Student: How does a nanobody grip a site made mostly of loops and a short helix, where acidic side chains mix with lysine and a few hydrophobic groups?

Tutor: It has to complement the charges and make hydrogen bonds that repay the cost of displacing water. All structures and binding effects here are computed, not measured.

Student: The target is an EVE domain-containing protein from a Planctomycetota bacterium: MAEKNHWLFKQEPESFGWKHLVADGSTWWDGVENALACKHLQAIRPHDLIFLYHTGKEKAVVGEMRALSGPAVPPKALAGSKPTVEVAPIRLLPRPVSLAEIKADPLLAGWDLVRLPRLSVLPVSPEQWNRIWELANSNG

The starting nanobody, numbered sequentially along its chain, is: QVQLVESGGALVQPGGSLRLSCAASGFTISGLNLRWYRQAPGKEREWVAGMRGKSGSTSYEDSVKGRFTISRDDARNTVYLQMNSLKPEDTAVYYCNVRIDRTYWGQGTQVTVSS

A model of the two together, with the target as the first chain:
Amino acid sequence: MAEKNHWLFKQEPESFGWKHLVADGSTWWDGVENALACKHLQAIRPHDLIFLYHTGKEKAVVGEMRALSGPAVPPKALAGSKPTVEVAPIRLLPRPVSLAEIKADPLLAGWDLVRLPRLSVLPVSPEQWNRIWELANSNG
Amino acid sequence: QVQLVESGGALVQPGGSLRLSCAASGFTISGLNLRWYRQAPGKEREWVAGMRGKSGSTSYEDSVKGRFTISRDDARNTVYLQMNSLKPEDTAVYYCNVRIDRTYWGQGTQVTVSS
């Protein structure tokens, strides 16, 4: 039942987004400084599934990633660097699921993506995960 | 300290060639994914080329494919971008970057292609 946890990571796509992640094959996730987001990162386990959410103008869930590691200090990081996780892309959603759709959906309106706009790493419940996929598979 | 320093940017005529260098210090590039970006005035920064650290596989933006080549020299701790058949639309500041615990950018090197 809880073999994998589900997460969402936010990223501004201008400098690094889905296409860059695909080109790289994998990346250690960076830029997480908020204390709650860091706490969530520390709970991630290998093989957990992660939505990629593009911020900025896109404001949408665009793809699915997989954790390759639990929390670890990346090789070659400076001494004292915080642990993070390595991720790899799995697939794009059939279509992006916009923040506007998420805010309007009764099953998703209470989710931390909506309630805590500045939180960049957050958990996704199984119900929320499934609802995003349902929306992505619908002809909106 | 972690640094990336680009060099080799110049003014060249259309059809010309340049080789850009990105010298890394404070870390070794071996095993890291390596990338070049460029930014023209008033435009968003765009990805140009990448090389996977483990496999050495390369990838390119469509507009530069066949003209640009990313390479690396681990002994010199340096990433290169060989740019051939340069066009005016290649005019931009070129940046390299790496992602380790965070994203590290160089300050960039200006390439100008005009007659």

What happens with p.Ser30Arg and p.Arg99Gln?

Tutor: The pair is predicted to diminish binding sharply, leaving no reliable pose. In the start, binder Ser30 makes a backbone hydrogen bond with target Lys76, while binder Arg99 rests on target Phe16, hydrogen-bonds to Thr27 and forms a salt bridge with Asp30. Neutral glutamine cannot keep that bridge, though either mutation could be responsible.

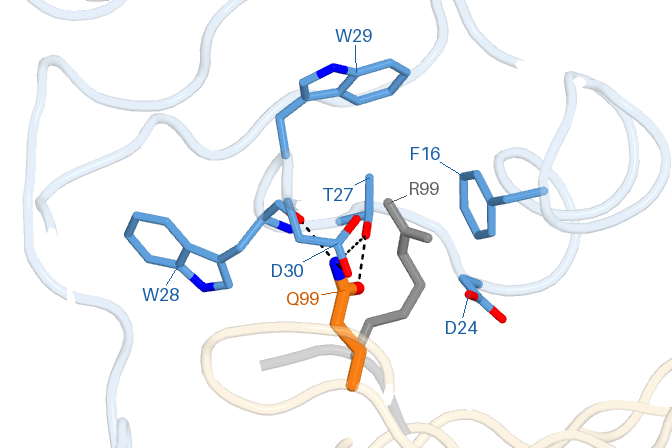
Binder p.Arg99Gln near target Phe16, Thr27 and Asp30, with the old side chain gray, the new one orange and target residues blue. These views use one predicted model apiece and draw its polar contacts as dashes; some don't hold up in repeat predictions, and the text doesn't count them.

Student: And p.Ser30Asp, p.Ser59Glu and p.Asp101Gln?

Tutor: They are predicted to diminish binding greatly, and the placement becomes uncertain. In CDR3, Asp101 originally lies against target Ala77 and hydrogen-bonds to Ser81, while CDR2's Ser59 only grazes target Ala23. Longer glutamine may fit poorly, but the effects are inseparable.

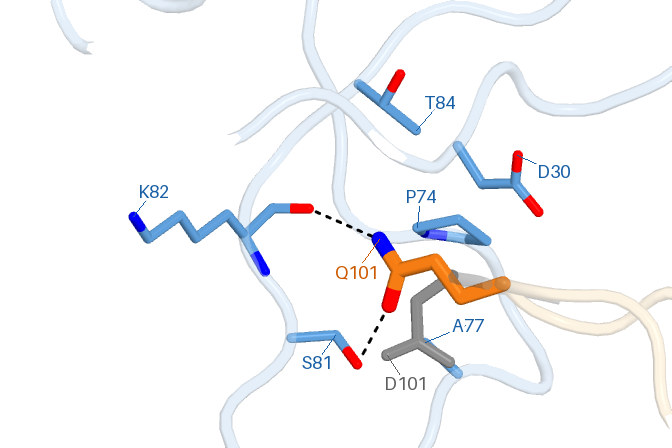
Binder p.Asp101Gln near target Ala77 and Ser81.

Student: What about p.Asp101Asn with p.Tyr104Thr?

Tutor: This variant is also predicted to diminish binding greatly. Binder Asn101 leaves target Ala77 and Ser81 and merely brushes Asp30, while binder position 104 loses its faint touch on target Leu78. Binder Thr28, Leu32 and Ile100 lose contacts with target Lys76, suggesting that this whole flank loosens.

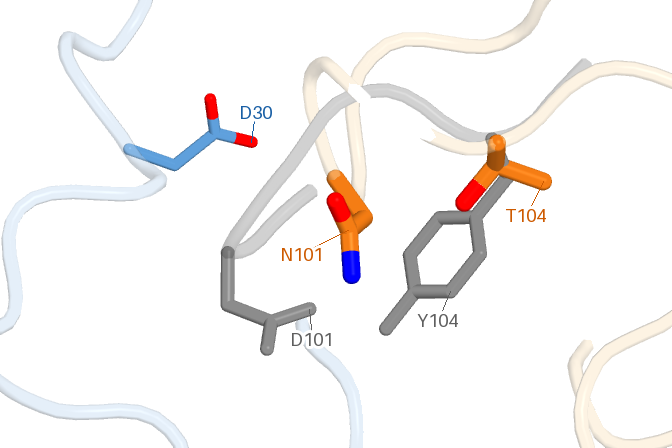
Binder p.Asp101Asn and p.Tyr104Thr with target Asp30, the old binder overlaid on the new pose.

Student: How do p.Ser30His, p.Arg102Lys and p.Thr103Glu fare?

Tutor: They are predicted to diminish binding. Binder His30 keeps the backbone bond, and position 102 stays peripheral. Binder Glu103, however, trades threonine's hydrogen bonds with target Asp30 for one with Ser15, and brings its negative charge near Asp30. Repulsion is a plausible cause.

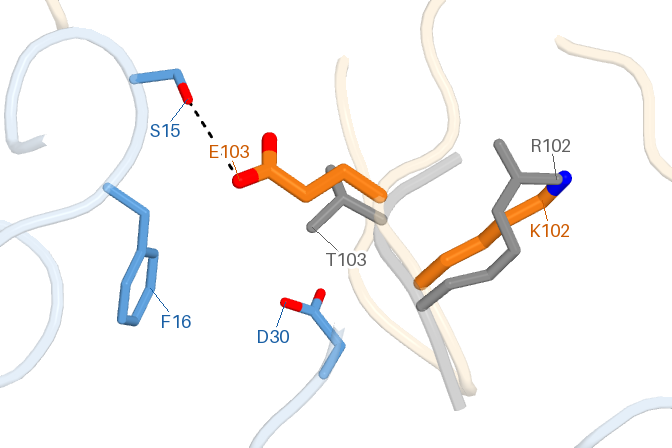
Binder p.Thr103Glu and p.Arg102Lys near target Ser15, Phe16 and Asp30.

Student: What do p.Arg99Lys and p.Ile100Phe do?

Tutor: Together they are predicted to boost binding, making this variant the incumbent, our best so far. Binder Lys99 retains target Phe16 and the Asp30 bridge but drops the Thr27 bond. Binder Phe100 covers target Lys76 and Ala77 as isoleucine does, perhaps better with its broad ring. Binder Asp101 trades packing against target Ser81 for a bond to Leu78's backbone, and binder Glu61 pairs with target Lys19. Neither mutation earns sole credit.

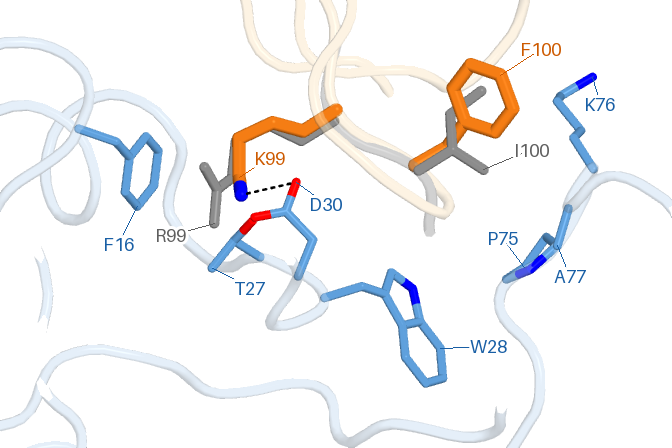
Binder p.Arg99Lys and p.Ile100Phe near target Phe16, Asp30, Lys76 and Ala77.

Student: On that incumbent, what of p.Leu32Pro, p.Arg52His and p.Ser59His?

Tutor: The trio is predicted to diminish binding severely, with no dependable pose. The incumbent's Leu32 leans on target Lys76, and its Arg52 lies against target Asp24 while bonding to the backbone of Val22 and Ala23. Histidine may lack that reach, and proline may distort CDR1.

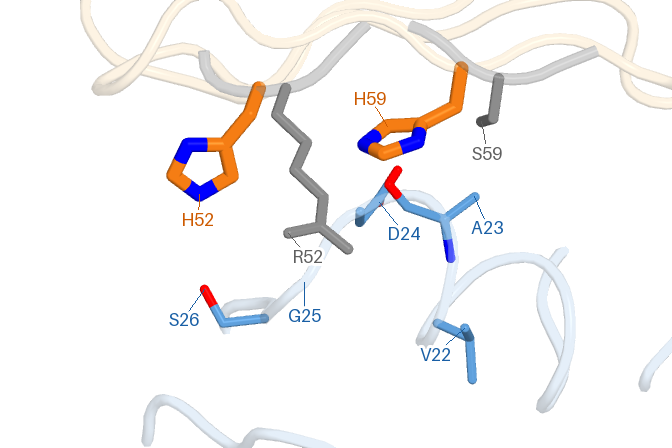
Binder p.Arg52His and p.Ser59His near target Val22, Ala23 and Asp24.

Student: And p.Thr28Ala, p.Arg52Gln and p.Arg102His?

Tutor: These are predicted to boost binding, and all three carry forward. Binder Gln52 keeps the target Ala23 bond and Asp24 contact but releases Val22. Binder Ala28 gives up the hydrogen bond to target Lys76, binder His102 skims target Asp30, and binder Glu61 loses its bridge. The contacts do not explain the gain.

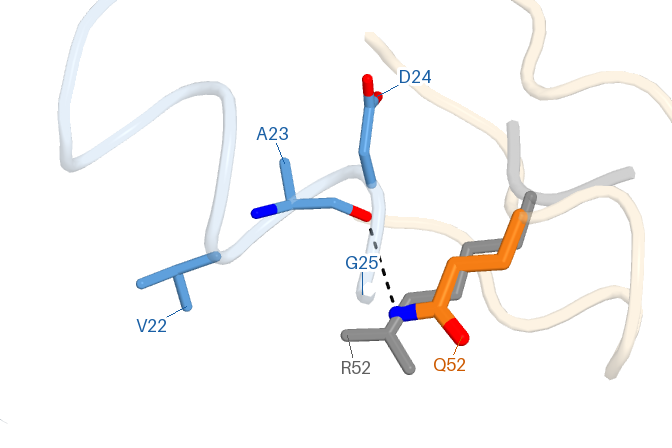
Binder p.Arg52Gln near target Val22, Ala23 and Asp24.

Student: What follows from p.Leu32Ser, p.Arg35Gln and p.His102Phe?

Tutor: They are predicted to diminish binding steeply, and no trustworthy pose emerges. Binder Arg35's salt bridge with target Asp24 needs a charge that glutamine lacks, and serine offers target Lys76 less surface than leucine. Either loss could matter.

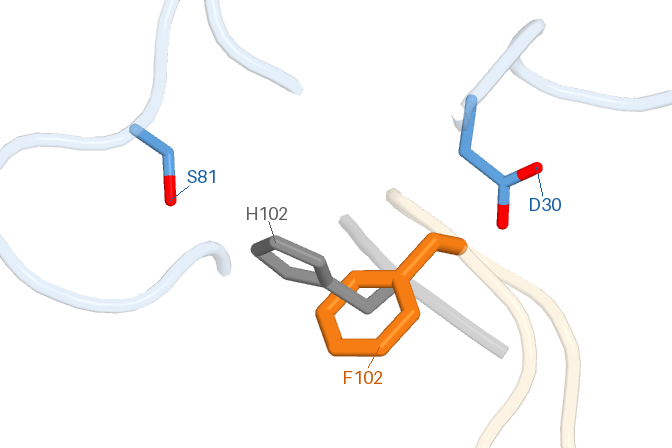
Binder p.His102Phe near target Asp30 and Ser81, the variant overlaid on the earlier pose.

Student: What about p.Ser30Asp, p.Phe100Ile and p.Asp101Met?

Tutor: That combination is predicted to diminish binding greatly. Binder Asp30 keeps its backbone bond, but Ile100 only skims target Lys76 and Ala77. Binder Met101 settles against target Pro74, Ser81 and Thr84, without aspartate's bonds to Leu78 and Ser81. Binder Asn33 also loses its bond to target Asp24's backbone. Hydrophobic contact apparently fails to compensate.

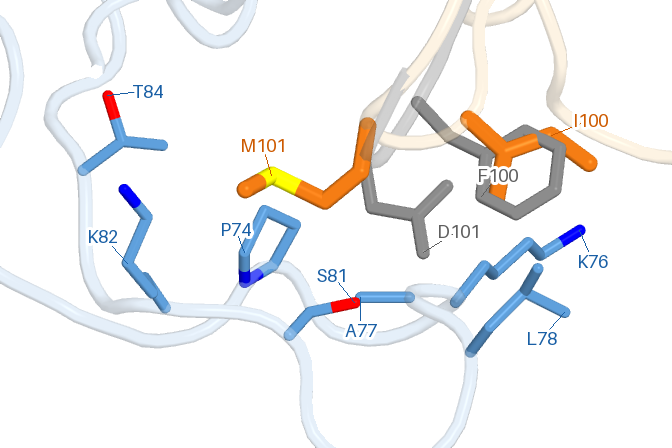
Binder p.Asp101Met and p.Phe100Ile near target Pro74, Lys76, Ala77 and Ser81.

Student: And p.Gln52Tyr alone?

Tutor: It is predicted to diminish binding sharply, leaving the pose unresolved. A rigid ring may be unable to reproduce glutamine's fit against target Ala23 and Asp24.

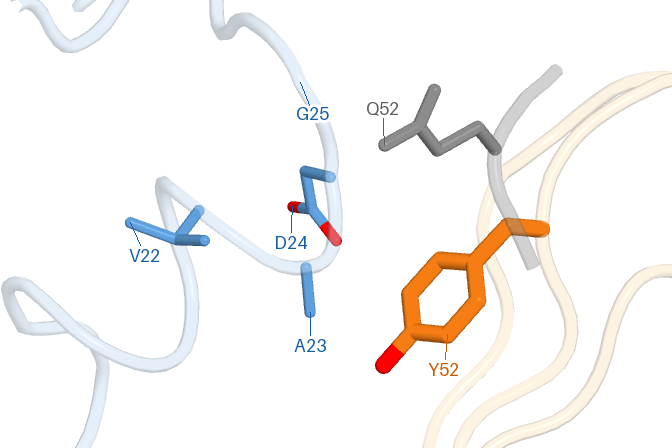
Binder p.Gln52Tyr near target Ala23 and Asp24.

Student: How about p.Arg35Lys?

Tutor: This single mutation is predicted to boost binding and joins the incumbent. In CDR1, Lys35 preserves the bridge with target Asp24 and now nestles against it, while binder Lys99 gains a hydrogen bond to target Thr27. The smaller charged tip may fit more comfortably.

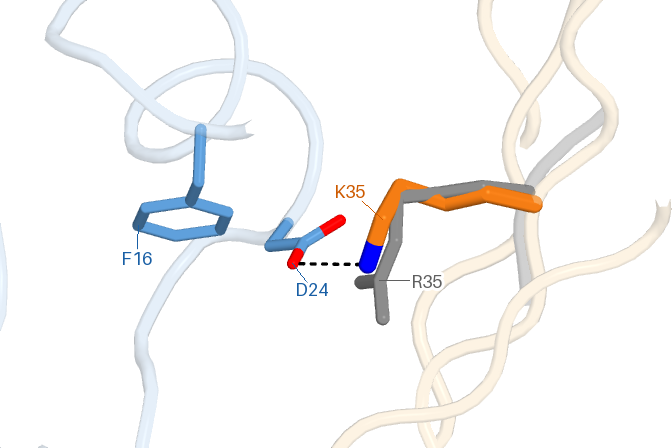
Binder p.Arg35Lys near target Phe16 and Asp24.

Student: What does p.Gln52Arg do now?

Tutor: The reversion is predicted to diminish binding. Binder Arg52 regains the bond to target Val22's backbone, but binder Lys54 loses a bridge with target Glu86, and binder Lys99 touches target Thr27 without bonding. A local gain seems to cost more elsewhere.

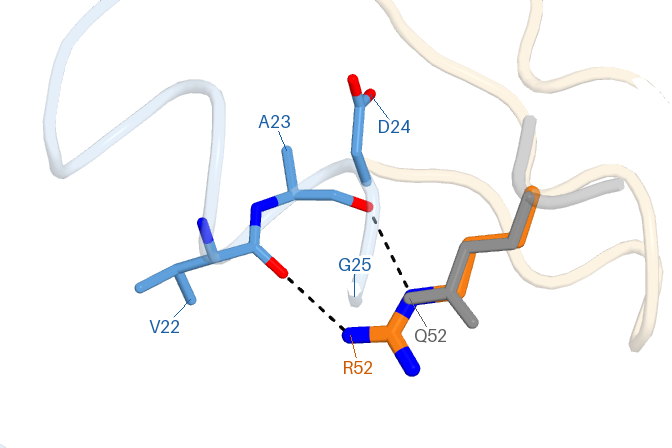
Binder p.Gln52Arg near target Val22, Ala23 and Asp24.

Student: And p.Gln52His with p.His102Lys?

Tutor: These are predicted to diminish binding greatly. Binder His52 bonds to the backbone of target Asp24 instead of Ala23, while binder Lys102 remains marginal. The links to target Glu86 and Thr27 weaken as with arginine, and binder Phe100 slips off target Ala77, suggesting a subtle shift in seating.

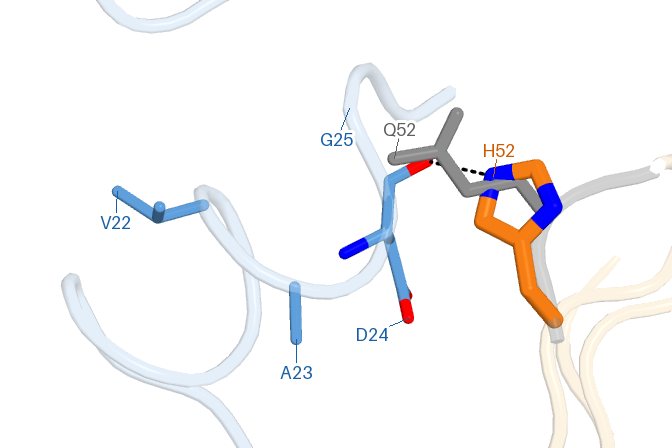
Binder p.Gln52His near target Ala23 and Asp24.

Student: What about p.Gly26Arg?

Tutor: It is predicted to leave binding essentially unchanged, so the incumbent stays. Either residue at this CDR1 position hardly reaches target Leu78, and the added charge finds no partner.

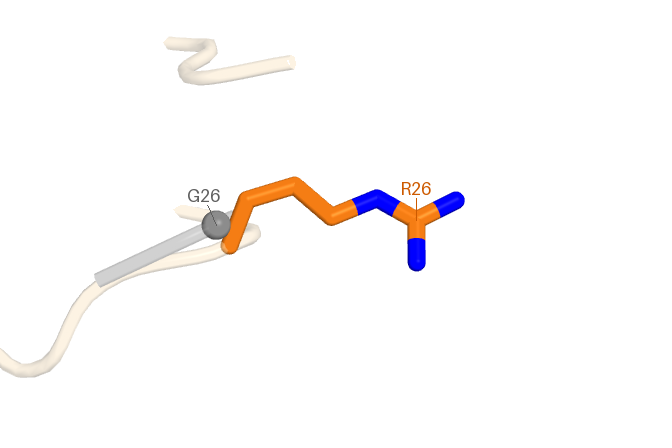
Binder p.Gly26Arg, with no target residue close enough to draw.

Student: How do p.Ser30Gly, p.Leu32Ser and p.Lys35Tyr fare?

Tutor: They are predicted to diminish binding severely, without a credible pose. Tyrosine cannot replace binder Lys35's bridge with target Asp24, and the other mutations may loosen CDR1 beside target Lys76. Their shares are unknown.

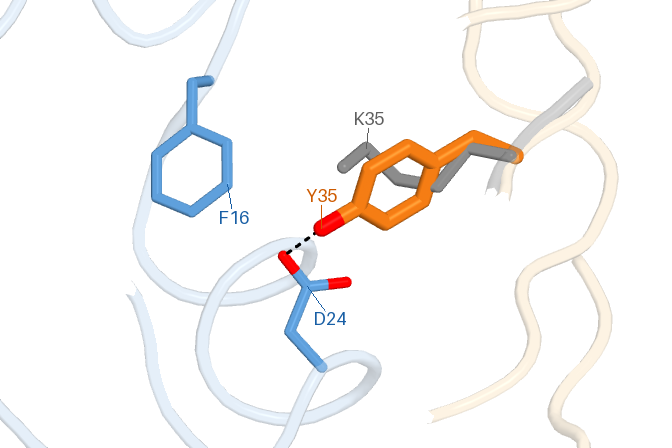
Binder p.Lys35Tyr near target Phe16 and Asp24.

Student: And p.Gln52Asn, p.Phe100Tyr and p.Thr103Arg?

Tutor: This set is predicted to diminish binding sharply, with placement again uncertain. Asparagine may fall short of target Ala23, tyrosine adds a hydroxyl near target Lys76 and Ala77, and arginine, despite its complementary charge, may disrupt binder Thr103's bonds with target Asp30.

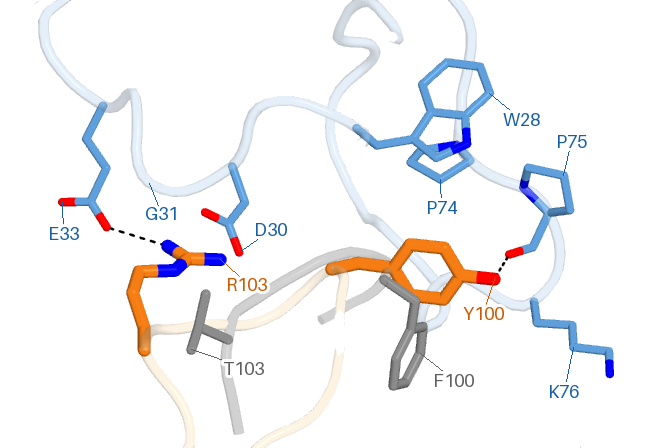
Binder p.Phe100Tyr and p.Thr103Arg near target Asp30 and Lys76.

Student: What of p.Gln52Arg with p.Phe100Lys?

Tutor: The pair is predicted to diminish binding greatly, and no convincing pose remains. Binder Arg52 alone is less damaging, which implicates Lys100: it replaces a ring resting on target Lys76 with a like charge.

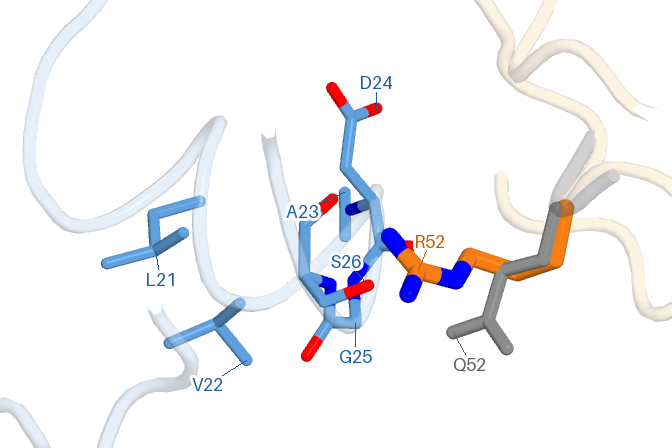
Binder p.Gln52Arg near target Val22, Ala23 and Asp24, the variant overlaid on the earlier pose.

Student: And p.Gln52Thr?

Tutor: It is predicted to diminish binding greatly. The nanobody adopts a different pose, with Thr52 against target Phe16 and His20 and hydrogen-bonded to Asp24. Short, branched threonine probably cannot maintain glutamine's bond to target Ala23.

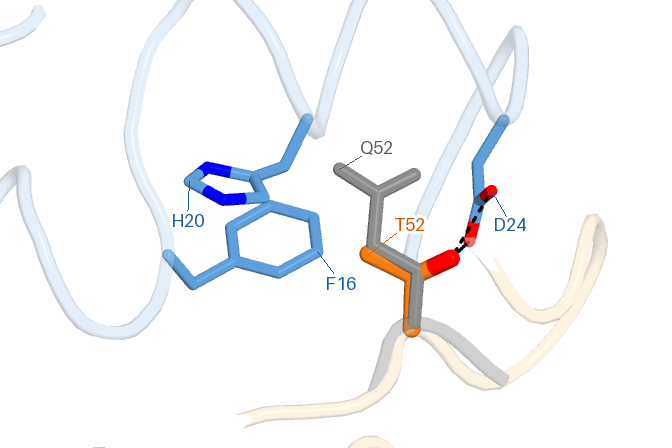
Binder p.Gln52Thr near target Phe16, His20 and Asp24, the old binder overlaid on the new pose.

Student: Which design comes out best?

Tutor: The incumbent carrying p.Thr28Ala, p.Arg35Lys, p.Arg52Gln, p.Arg99Lys, p.Ile100Phe and p.Arg102His, which together are predicted to boost binding greatly over the start, with a confidently modelled interface: QVQLVESGGALVQPGGSLRLSCAASGFAISGLNLKWYRQAPGKEREWVAGMQGKSGSTSYEDSVKGRFTISRDDARNTVYLQMNSLKPEDTAVYYCNVKFDHTYWGQGTQVTVSS

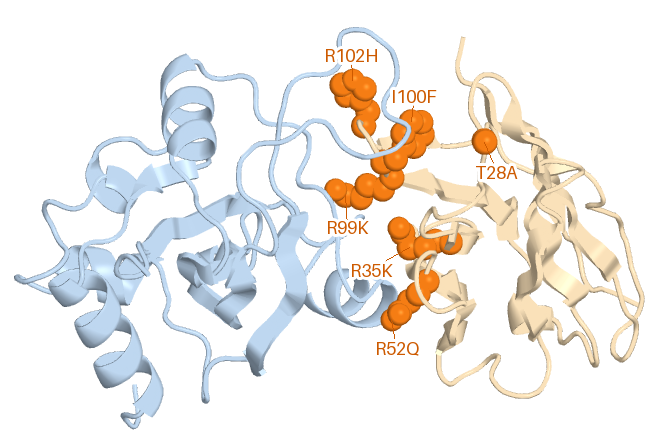
The final complex, with the target pale blue, the binder pale orange and side chains differing from the start as orange spheres.

Student: So what does this target want?

Tutor: The predictions favor lysines at binder positions 35 and 99, pairing with target Asp24 and Asp30, and glutamine at 52, reaching target Ala23's backbone. In CDR3 they favor Phe100 against target Lys76 and Ala77, Asp101 bonding to target Leu78 and Ser81, and Thr103 bonding to target Asp30, although those preferences and Lys99 rest on combined mutations. Binder Tyr37 and Trp47 supply aromatic contact around target His20, and binder Lys54 pairs with target Glu86, all untested by mutation.

The predictions argue against tyrosine, threonine or arginine at binder position 52. More tentatively, they discourage removing the charges at 35 and 99, replacing Asp101, placing an acid beside target Asp30, or putting lysine at 100 beside target Lys76.